Designing a minibinder against LptE

A protein surface that mixes nonpolar side chains with charged and polar groups poses a chemical problem: a binder must cover the greasy parts while replacing the hydrogen bonds that buried polar groups lose to water. The site considered here, on the LPS-assembly lipoprotein LptE, spreads such a mixture across helices, strands and a loop. Every structure and outcome below is a computed prediction, and none has been tested experimentally.

The target sequence is: MSRVFKASLLLMSTLTLAACGFHLRQNVALPPAMQHVHVVTGNLNLQRGLERSLVASGINVEDHKAPDIAELNIPVAQFTTDTLTINGAARVTEYTVRYQVQFEVHDGTGQPLIPRQRIDLQRDFSYDPTNTIGTAAQVDAIQSSLNDDMITAILLRLQAAGRHPGQTAAAAAAQEAQPAPASSSSTH

The starting binder, 65 residues long, is: DDDFDFFLNGNHAGFMPRYNRLREKYKDDPDYQDLLPLIYRFYETGDEIYLFFAQDLLEQIEAAQ

Structure prediction before any mutation:
Amino acid sequence: MSRVFKASLLLMSTLTLAACGFHLRQNVALPPAMQHVHVVTGNLNLQRGLERSLVASGINVEDHKAPDIAELNIPVAQFTTDTLTINGAARVTEYTVRYQVQFEVHDGTGQPLIPRQRIDLQRDFSYDPTNTIGTAAQVDAIQSSLNDDMITAILLRLQAAGRHPGQTAAAAAAQEAQPAPASSSSTH
Amino acid sequence: DDDFDFFLNGNHAGFMPRYNRLREKYKDDPDYQDLLPLIYRFYETGDEIYLFFAQDLLEQIEAAQ
Repeated sequence: MSRVFKASLLLMSTLTLAACGFHLRQNVALPPAMQHVHVVTGNLNLQRGLERSLVASGINVEDHKAPDIAELNIPVAQFTTDTLTINGAARVTEYTVRYQVQFEVHDGTGQPLIPRQRIDLQRDFSYDPTNTIGTAAQVDAIQSSLNDDMITAILLRLQAAGRHPGQTAAAAAAQEAQPAPASSSSTH
Repeated sequence: DDDFDFFLNGNHAGFMPRYNRLREKYKDDPDYQDLLPLIYRFYETGDEIYLFFAQDLLEQIEAAQ
């Protein structure tokens, strides 16, 4: 074995290690058209938490409409609590707290960027009929936790859209081209 | 009480004036003061479970009188 052969093996190994180490995967940024965002919702707790997370991601959050400001619309952000389990005495023993969000994104000129999406989260709790105030506090804590999870879920959907912005915008445009349910009976 | 019935039926139009009237009316009544946060949480969240809790608590208050 010559020194040239040993030196060549060492050089090849070094280049291989360098190649593997240089592909730092960047965290996926939000869609480029969402560098300035106006969040529109009736749910203040969701709005505030989502806006803080957008700012932390390097997004400029705006308080108005403009052609260069994307509109993140959240037309549904609703908590409901439903009966889950009834015992043999017909008493409710478990409930489920449900959190439904629907959101969509358009650019400032009204062009669709992200199709309307639905996210459903839930968490069960056991009902204690002897402690109504304590049970209400438990529901409050569950709603707070689901709100944090929803903010994370929305951000992940925005990041996924940022990986494929052209495909996502095309899907949003196709969705908006479909007839509304109320108009479908008039398509003769 | 008419204002409590208004809220327990799921109405919240003109919420703050009615809520403040209830808060002042019952400021020295700890049993009725426990209802007010539940009514406020319904207004704040839209979750009707808080109306269920408020009705259950009201029934307990009335049963103890």

Trial 1 makes the change p.Asp34Glu in the binder's third helix, where the aspartate only grazes target Ile133. The modelled interface improves, and this variant becomes the running best. Glu34 rests against Ile133, probably because its extra methylene group gives it more reach, and binder Thr45 gains contact with target Gln143.

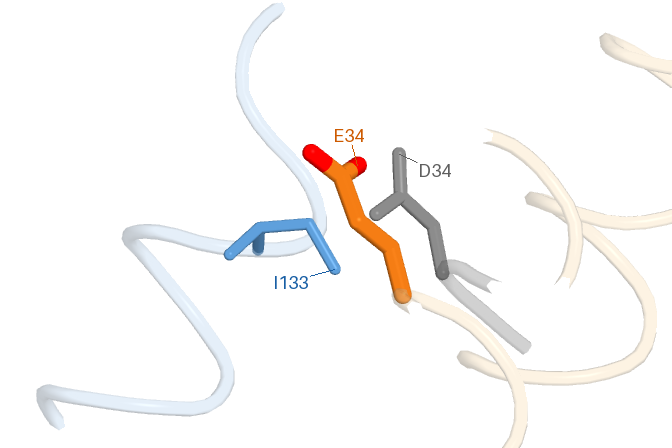
The change p.Asp34Glu beside target Ile133, with the old side chain in gray, the new one in orange and the target's residues in blue. Only one of the repeated predictions is pictured each time, with dashes for its possible hydrogen bonds; the text goes by what most predictions agree on, which may be fewer bonds.

Trial 2 tests p.Asp47Lys in a binder loop. The aspartate lies against target Phe79 and Thr80 and hydrogen-bonds to target Gln143 and Thr81, including the latter's backbone. The modelled interface fares about the same, so the running best stands. The binder adopts a different pose, with Lys47 forming a salt bridge to target Asp140, so the tie does not show that lysine fits where aspartate sat.

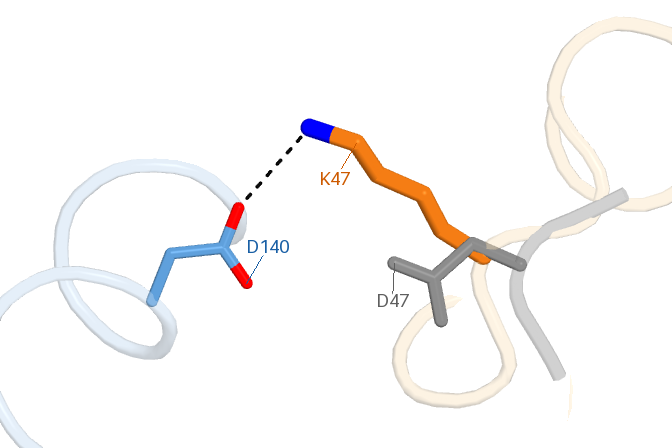
The change p.Asp47Lys with target Asp140, the old binder laid onto the new pose.

Trial 3 introduces p.Leu38Phe in the third helix, where the leucine brushes target Ala136. The modelled interface deteriorates sharply, and leucine stays. The variant has no reliable placement on the target, perhaps because the rigid ring needs more room than this position offers.

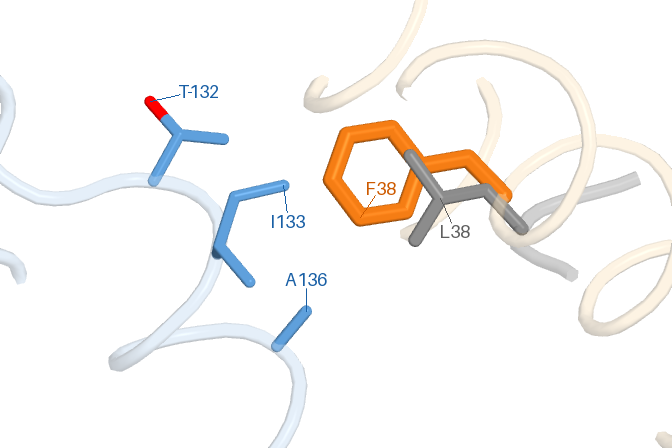
The change p.Leu38Phe near target Thr132, Ile133 and Ala136.

In trial 4, p.Leu58Ile alters a fourth-helix residue with no lasting target contact. The modelled interface deteriorates, and the change is dropped. Ile58 makes no lasting contact either, so contacts do not explain the result, though a beta-branched side chain may suit the helix less well.

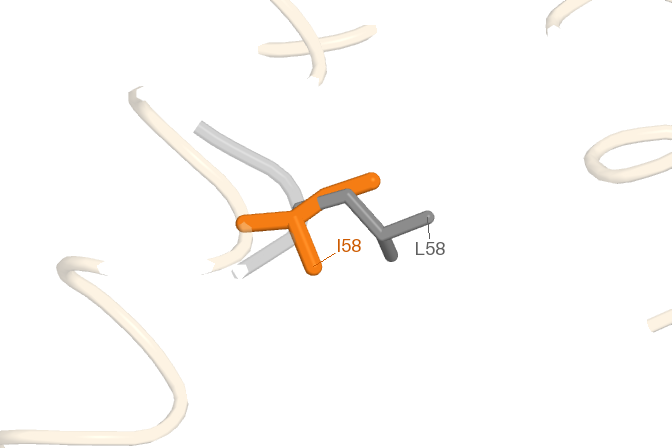
The change p.Leu58Ile, with no target residue close enough to be drawn.

Trial 5, p.Phe53Tyr, adds a hydroxyl to a fourth-helix ring nestled among target Tyr127, Thr132, Thr135, Ala136 and Val139. A large deterioration of the modelled interface follows, and phenylalanine is retained. No dependable pose emerges. The hydroxyl may crowd this snug site or be buried without a partner.

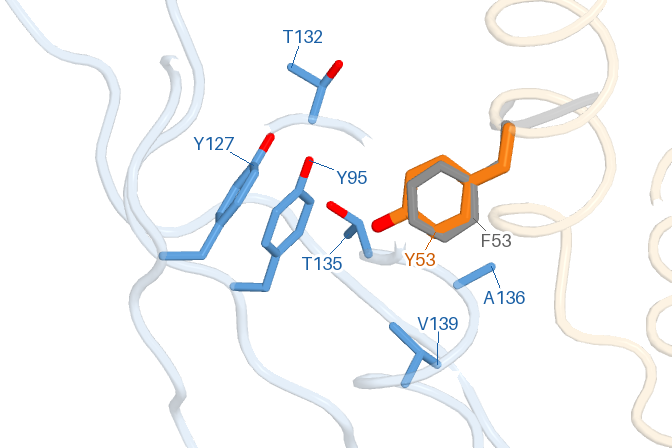
The change p.Phe53Tyr among target Tyr95, Tyr127, Thr132, Thr135, Ala136 and Val139.

Trial 6 combines p.Gly46Ile + p.Phe53Ile, replacing that same ring along with a loop glycine that skims target Phe79. The modelled interface deteriorates severely, and neither change is kept. The binder's position becomes uncertain. Isoleucine might underfill the ring's site or strain the loop, and the trial cannot separate these effects.

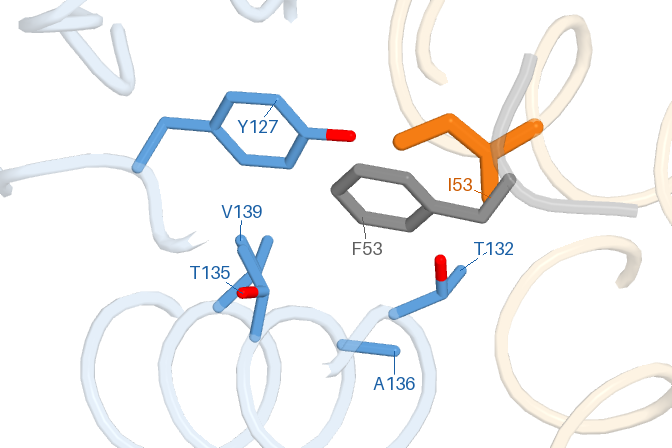
The change p.Phe53Ile, laid onto the earlier pose, with target Tyr127, Thr132, Thr135, Ala136 and Val139.

Trial 7 makes p.Tyr50Phe in the fourth helix. The tyrosine sits against target Val139, Asp140 and Gln143 and hydrogen-bonds to Asp140 and Gln143. The modelled interface holds level, and the running best keeps tyrosine. Phe50 loses the hydrogen bonds but covers the same residues plus target Ala136, which suggests that the ring matters more than its hydroxyl.

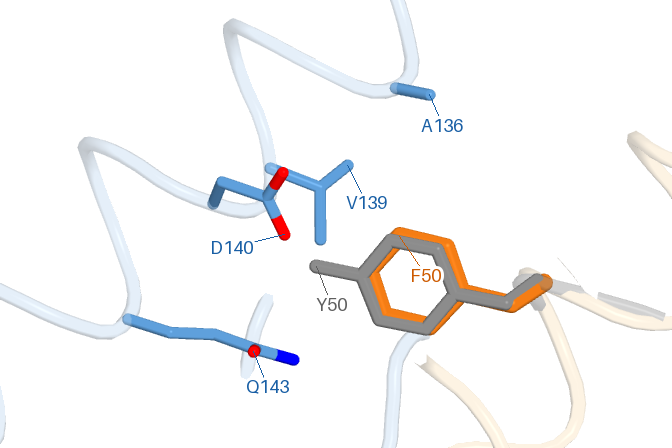
The change p.Tyr50Phe against target Ala136, Val139, Asp140 and Gln143.

Trial 8, p.Asp47Met, returns to the loop aspartate that bonds with target Thr81 and Gln143. Here the modelled interface deteriorates greatly, and the change is discarded. No convincing pose is found. A likely reason is that methionine offers neither aspartate's hydrogen bonds nor the alternative salt bridge available to lysine.

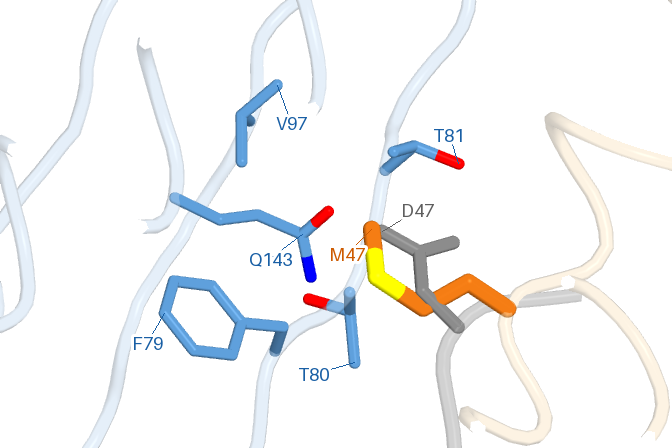
The change p.Asp47Met near target Phe79, Thr80, Thr81, Val97 and Gln143.

Trial 9 pairs p.Glu44His + p.Gly46Trp, at binder residues that lightly touch target Asn45 and Phe79, respectively. The pair is set aside because the modelled interface deteriorates steeply. The binder cannot be placed with confidence. Both variants with a bulky residue at position 46 fare badly, hinting that the loop needs glycine's small size or flexibility, but neither isolates that change.

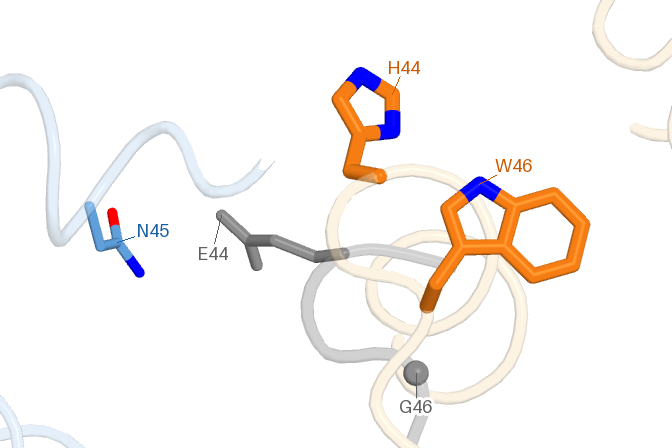
The changes p.Glu44His + p.Gly46Trp with target Asn45.

Trial 10 tries p.Asp47Tyr, again replacing the aspartate that meets target Phe79, Thr80, Thr81 and Gln143. The modelled interface deteriorates, so aspartate remains. Tyr47 contacts target Phe79, Thr80, Val97, Val139 and Gln143 and hydrogen-bonds to Thr81 and the Thr80 backbone. Elsewhere, binder Leu38 gains target Ile133, binder Ile49 trades target Tyr95 for Phe125, and binder Asp56 loses its hydrogen bond to target Thr132. Tyrosine seems to preserve some polar anchoring, unlike methionine, while its bulk disturbs the surrounding fit.

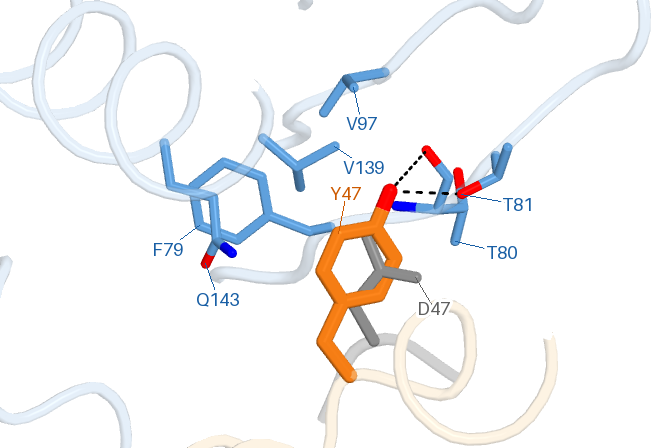
The change p.Asp47Tyr among target Phe79, Thr80, Thr81, Val97, Val139 and Gln143.

Trial 11 applies p.Arg41Glu + p.Tyr50Val. Binder Arg41, in the third helix, forms a salt bridge with target Asp140, which the binder's Tyr50 also contacts. The modelled interface deteriorates drastically, and both changes are dropped. With no trustworthy pose to inspect, repulsion between Glu41 and Asp140 and loss of the ring are both plausible causes.

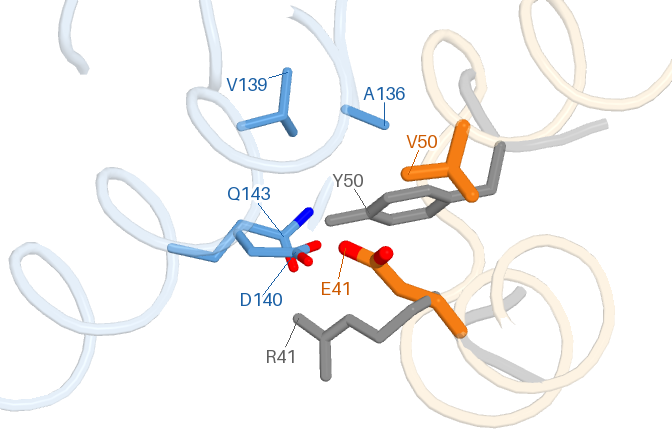
The changes p.Arg41Glu + p.Tyr50Val, laid onto the earlier pose, with target Ala136, Val139, Asp140 and Gln143.

Trial 12 brings p.Asp2Glu + p.Thr45Gly. Binder Asp2, in the first helix, has no persistent target contact, while Thr45, in the third, leans on target Gln143. The modelled interface deteriorates, leaving the running best as it is. Glu2 likewise finds no partner, and Gly45 only brushes target Phe79. Glycine may cost packing or loosen the helix, although its share of the outcome is unknown.

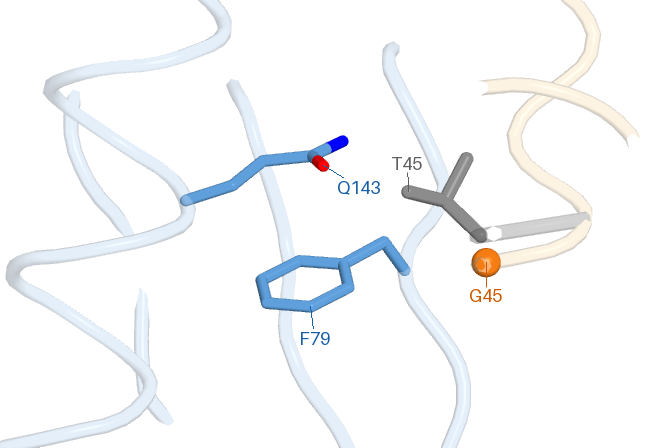
The change p.Thr45Gly near target Phe79 and Gln143.

Trial 13 makes p.Pro37Arg, at a third-helix proline that does not consistently reach the target. The modelled interface improves, and the change joins the running best. Arg37 forms a salt bridge with target Asp140, while binder Arg41 stops packing against Asp140 and binder Thr45 against target Gln143. The new charge pair probably helps, and removing proline may also steady the helix.

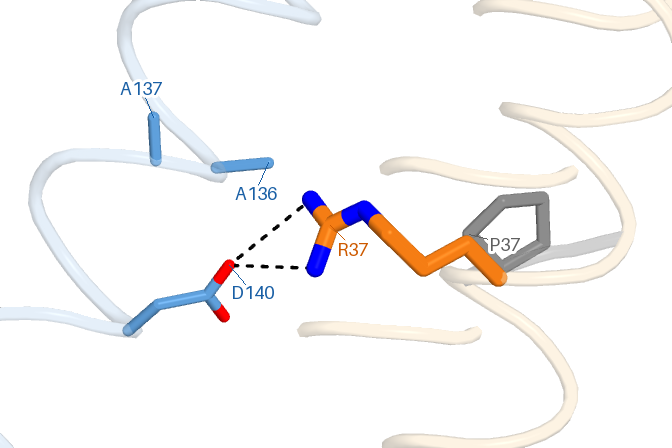
The change p.Pro37Arg beside target Ala136, Ala137 and Asp140.

Trial 14 tests p.Tyr32Lys + p.Asp56Lys. Binder Tyr32, in the third helix, lacks a steady target partner, and Asp56, in the fourth, hydrogen-bonds to target Thr132. Both changes are carried forward, as the modelled interface improves. Lys32 makes no lasting contact and Lys56 merely grazes target Tyr127 and Thr132, so the contacts do not explain the gain. Reducing the binder's negative charge might help, but neither change can be credited alone.

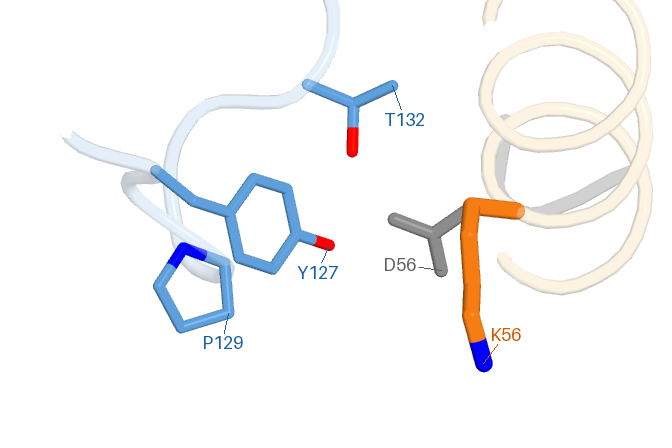
The change p.Asp56Lys near target Tyr127, Pro129 and Thr132.

Trial 15, p.Tyr50Arg, replaces the tyrosine that now lies on target Val139 and Gln143 and hydrogen-bonds to Asp140. The modelled interface deteriorates heavily, and tyrosine stays. No reliable pose remains. Since phenylalanine is tolerated here, the position appears to need an aromatic face that arginine cannot supply, even with an acidic target residue nearby.

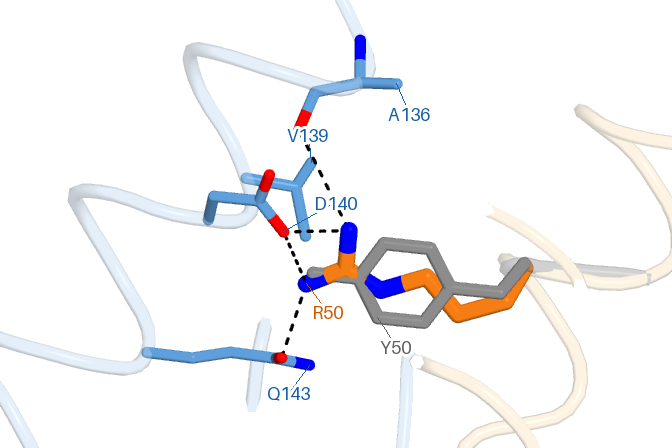
The change p.Tyr50Arg with target Ala136, Val139, Asp140 and Gln143.

Trial 16 introduces p.Phe52Leu, at a fourth-helix ring resting on target Tyr127. The modelled interface comes out about even, and the running best keeps phenylalanine. Leu52 just reaches target Tyr95, and binder Phe53 also loses contact with Tyr127, suggesting that packing on that tyrosine is not essential.

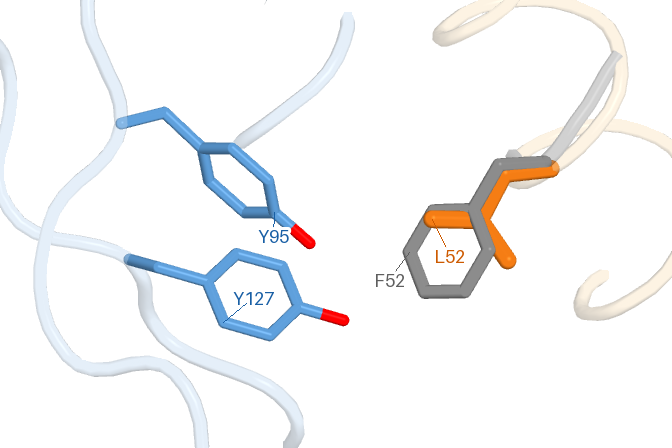
The change p.Phe52Leu near target Tyr95 and Tyr127.

The best design overall comes from trial 14 and carries p.Tyr32Lys + p.Asp34Glu + p.Pro37Arg + p.Asp56Lys. Its modelled interface is greatly improved over the start and is predicted with confidence.

Its sequence is: DDDFDFFLNGNHAGFMPRYNRLREKYKDDPDKQELLRLIYRFYETGDEIYLFFAQKLLEQIEAAQ

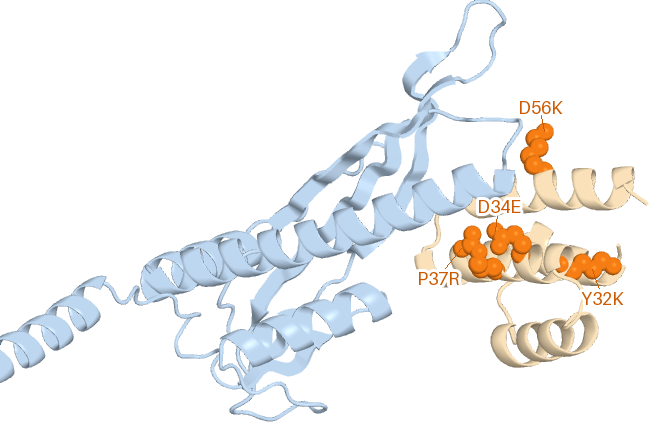
The whole final complex, with the target in pale blue, the binder in pale orange and the side chains that differ from the start as orange spheres.

Against this target, the predictions favor an aromatic core on the binder's fourth helix: phenylalanine at position 53, seated by target Thr132, Thr135, Ala136 and Val139, and tyrosine or phenylalanine at position 50, over target Val139 and Gln143. Binder Ile49 extends the packing to target Thr81 and Tyr95, though it is never varied, and position 52 accepts leucine as well as phenylalanine.

Around that core, they favor binder Asp47 to hydrogen-bond with target Thr81 and Gln143, arginines at binder positions 37 and 41 to pair with target Asp140, and binder Glu34 to reach target Ile133. The binder lysines at 32 and 56 are supported only as a pair. In the binder, the predictions disfavor a hydroxyl on ring 53, arginine at 50, methionine or tyrosine at 47, phenylalanine at 38 and isoleucine at 58. On the weaker evidence of paired changes, they also argue against an acid at 41, glycine at 45, bulk at 46 and smaller branched side chains at 50 or 53.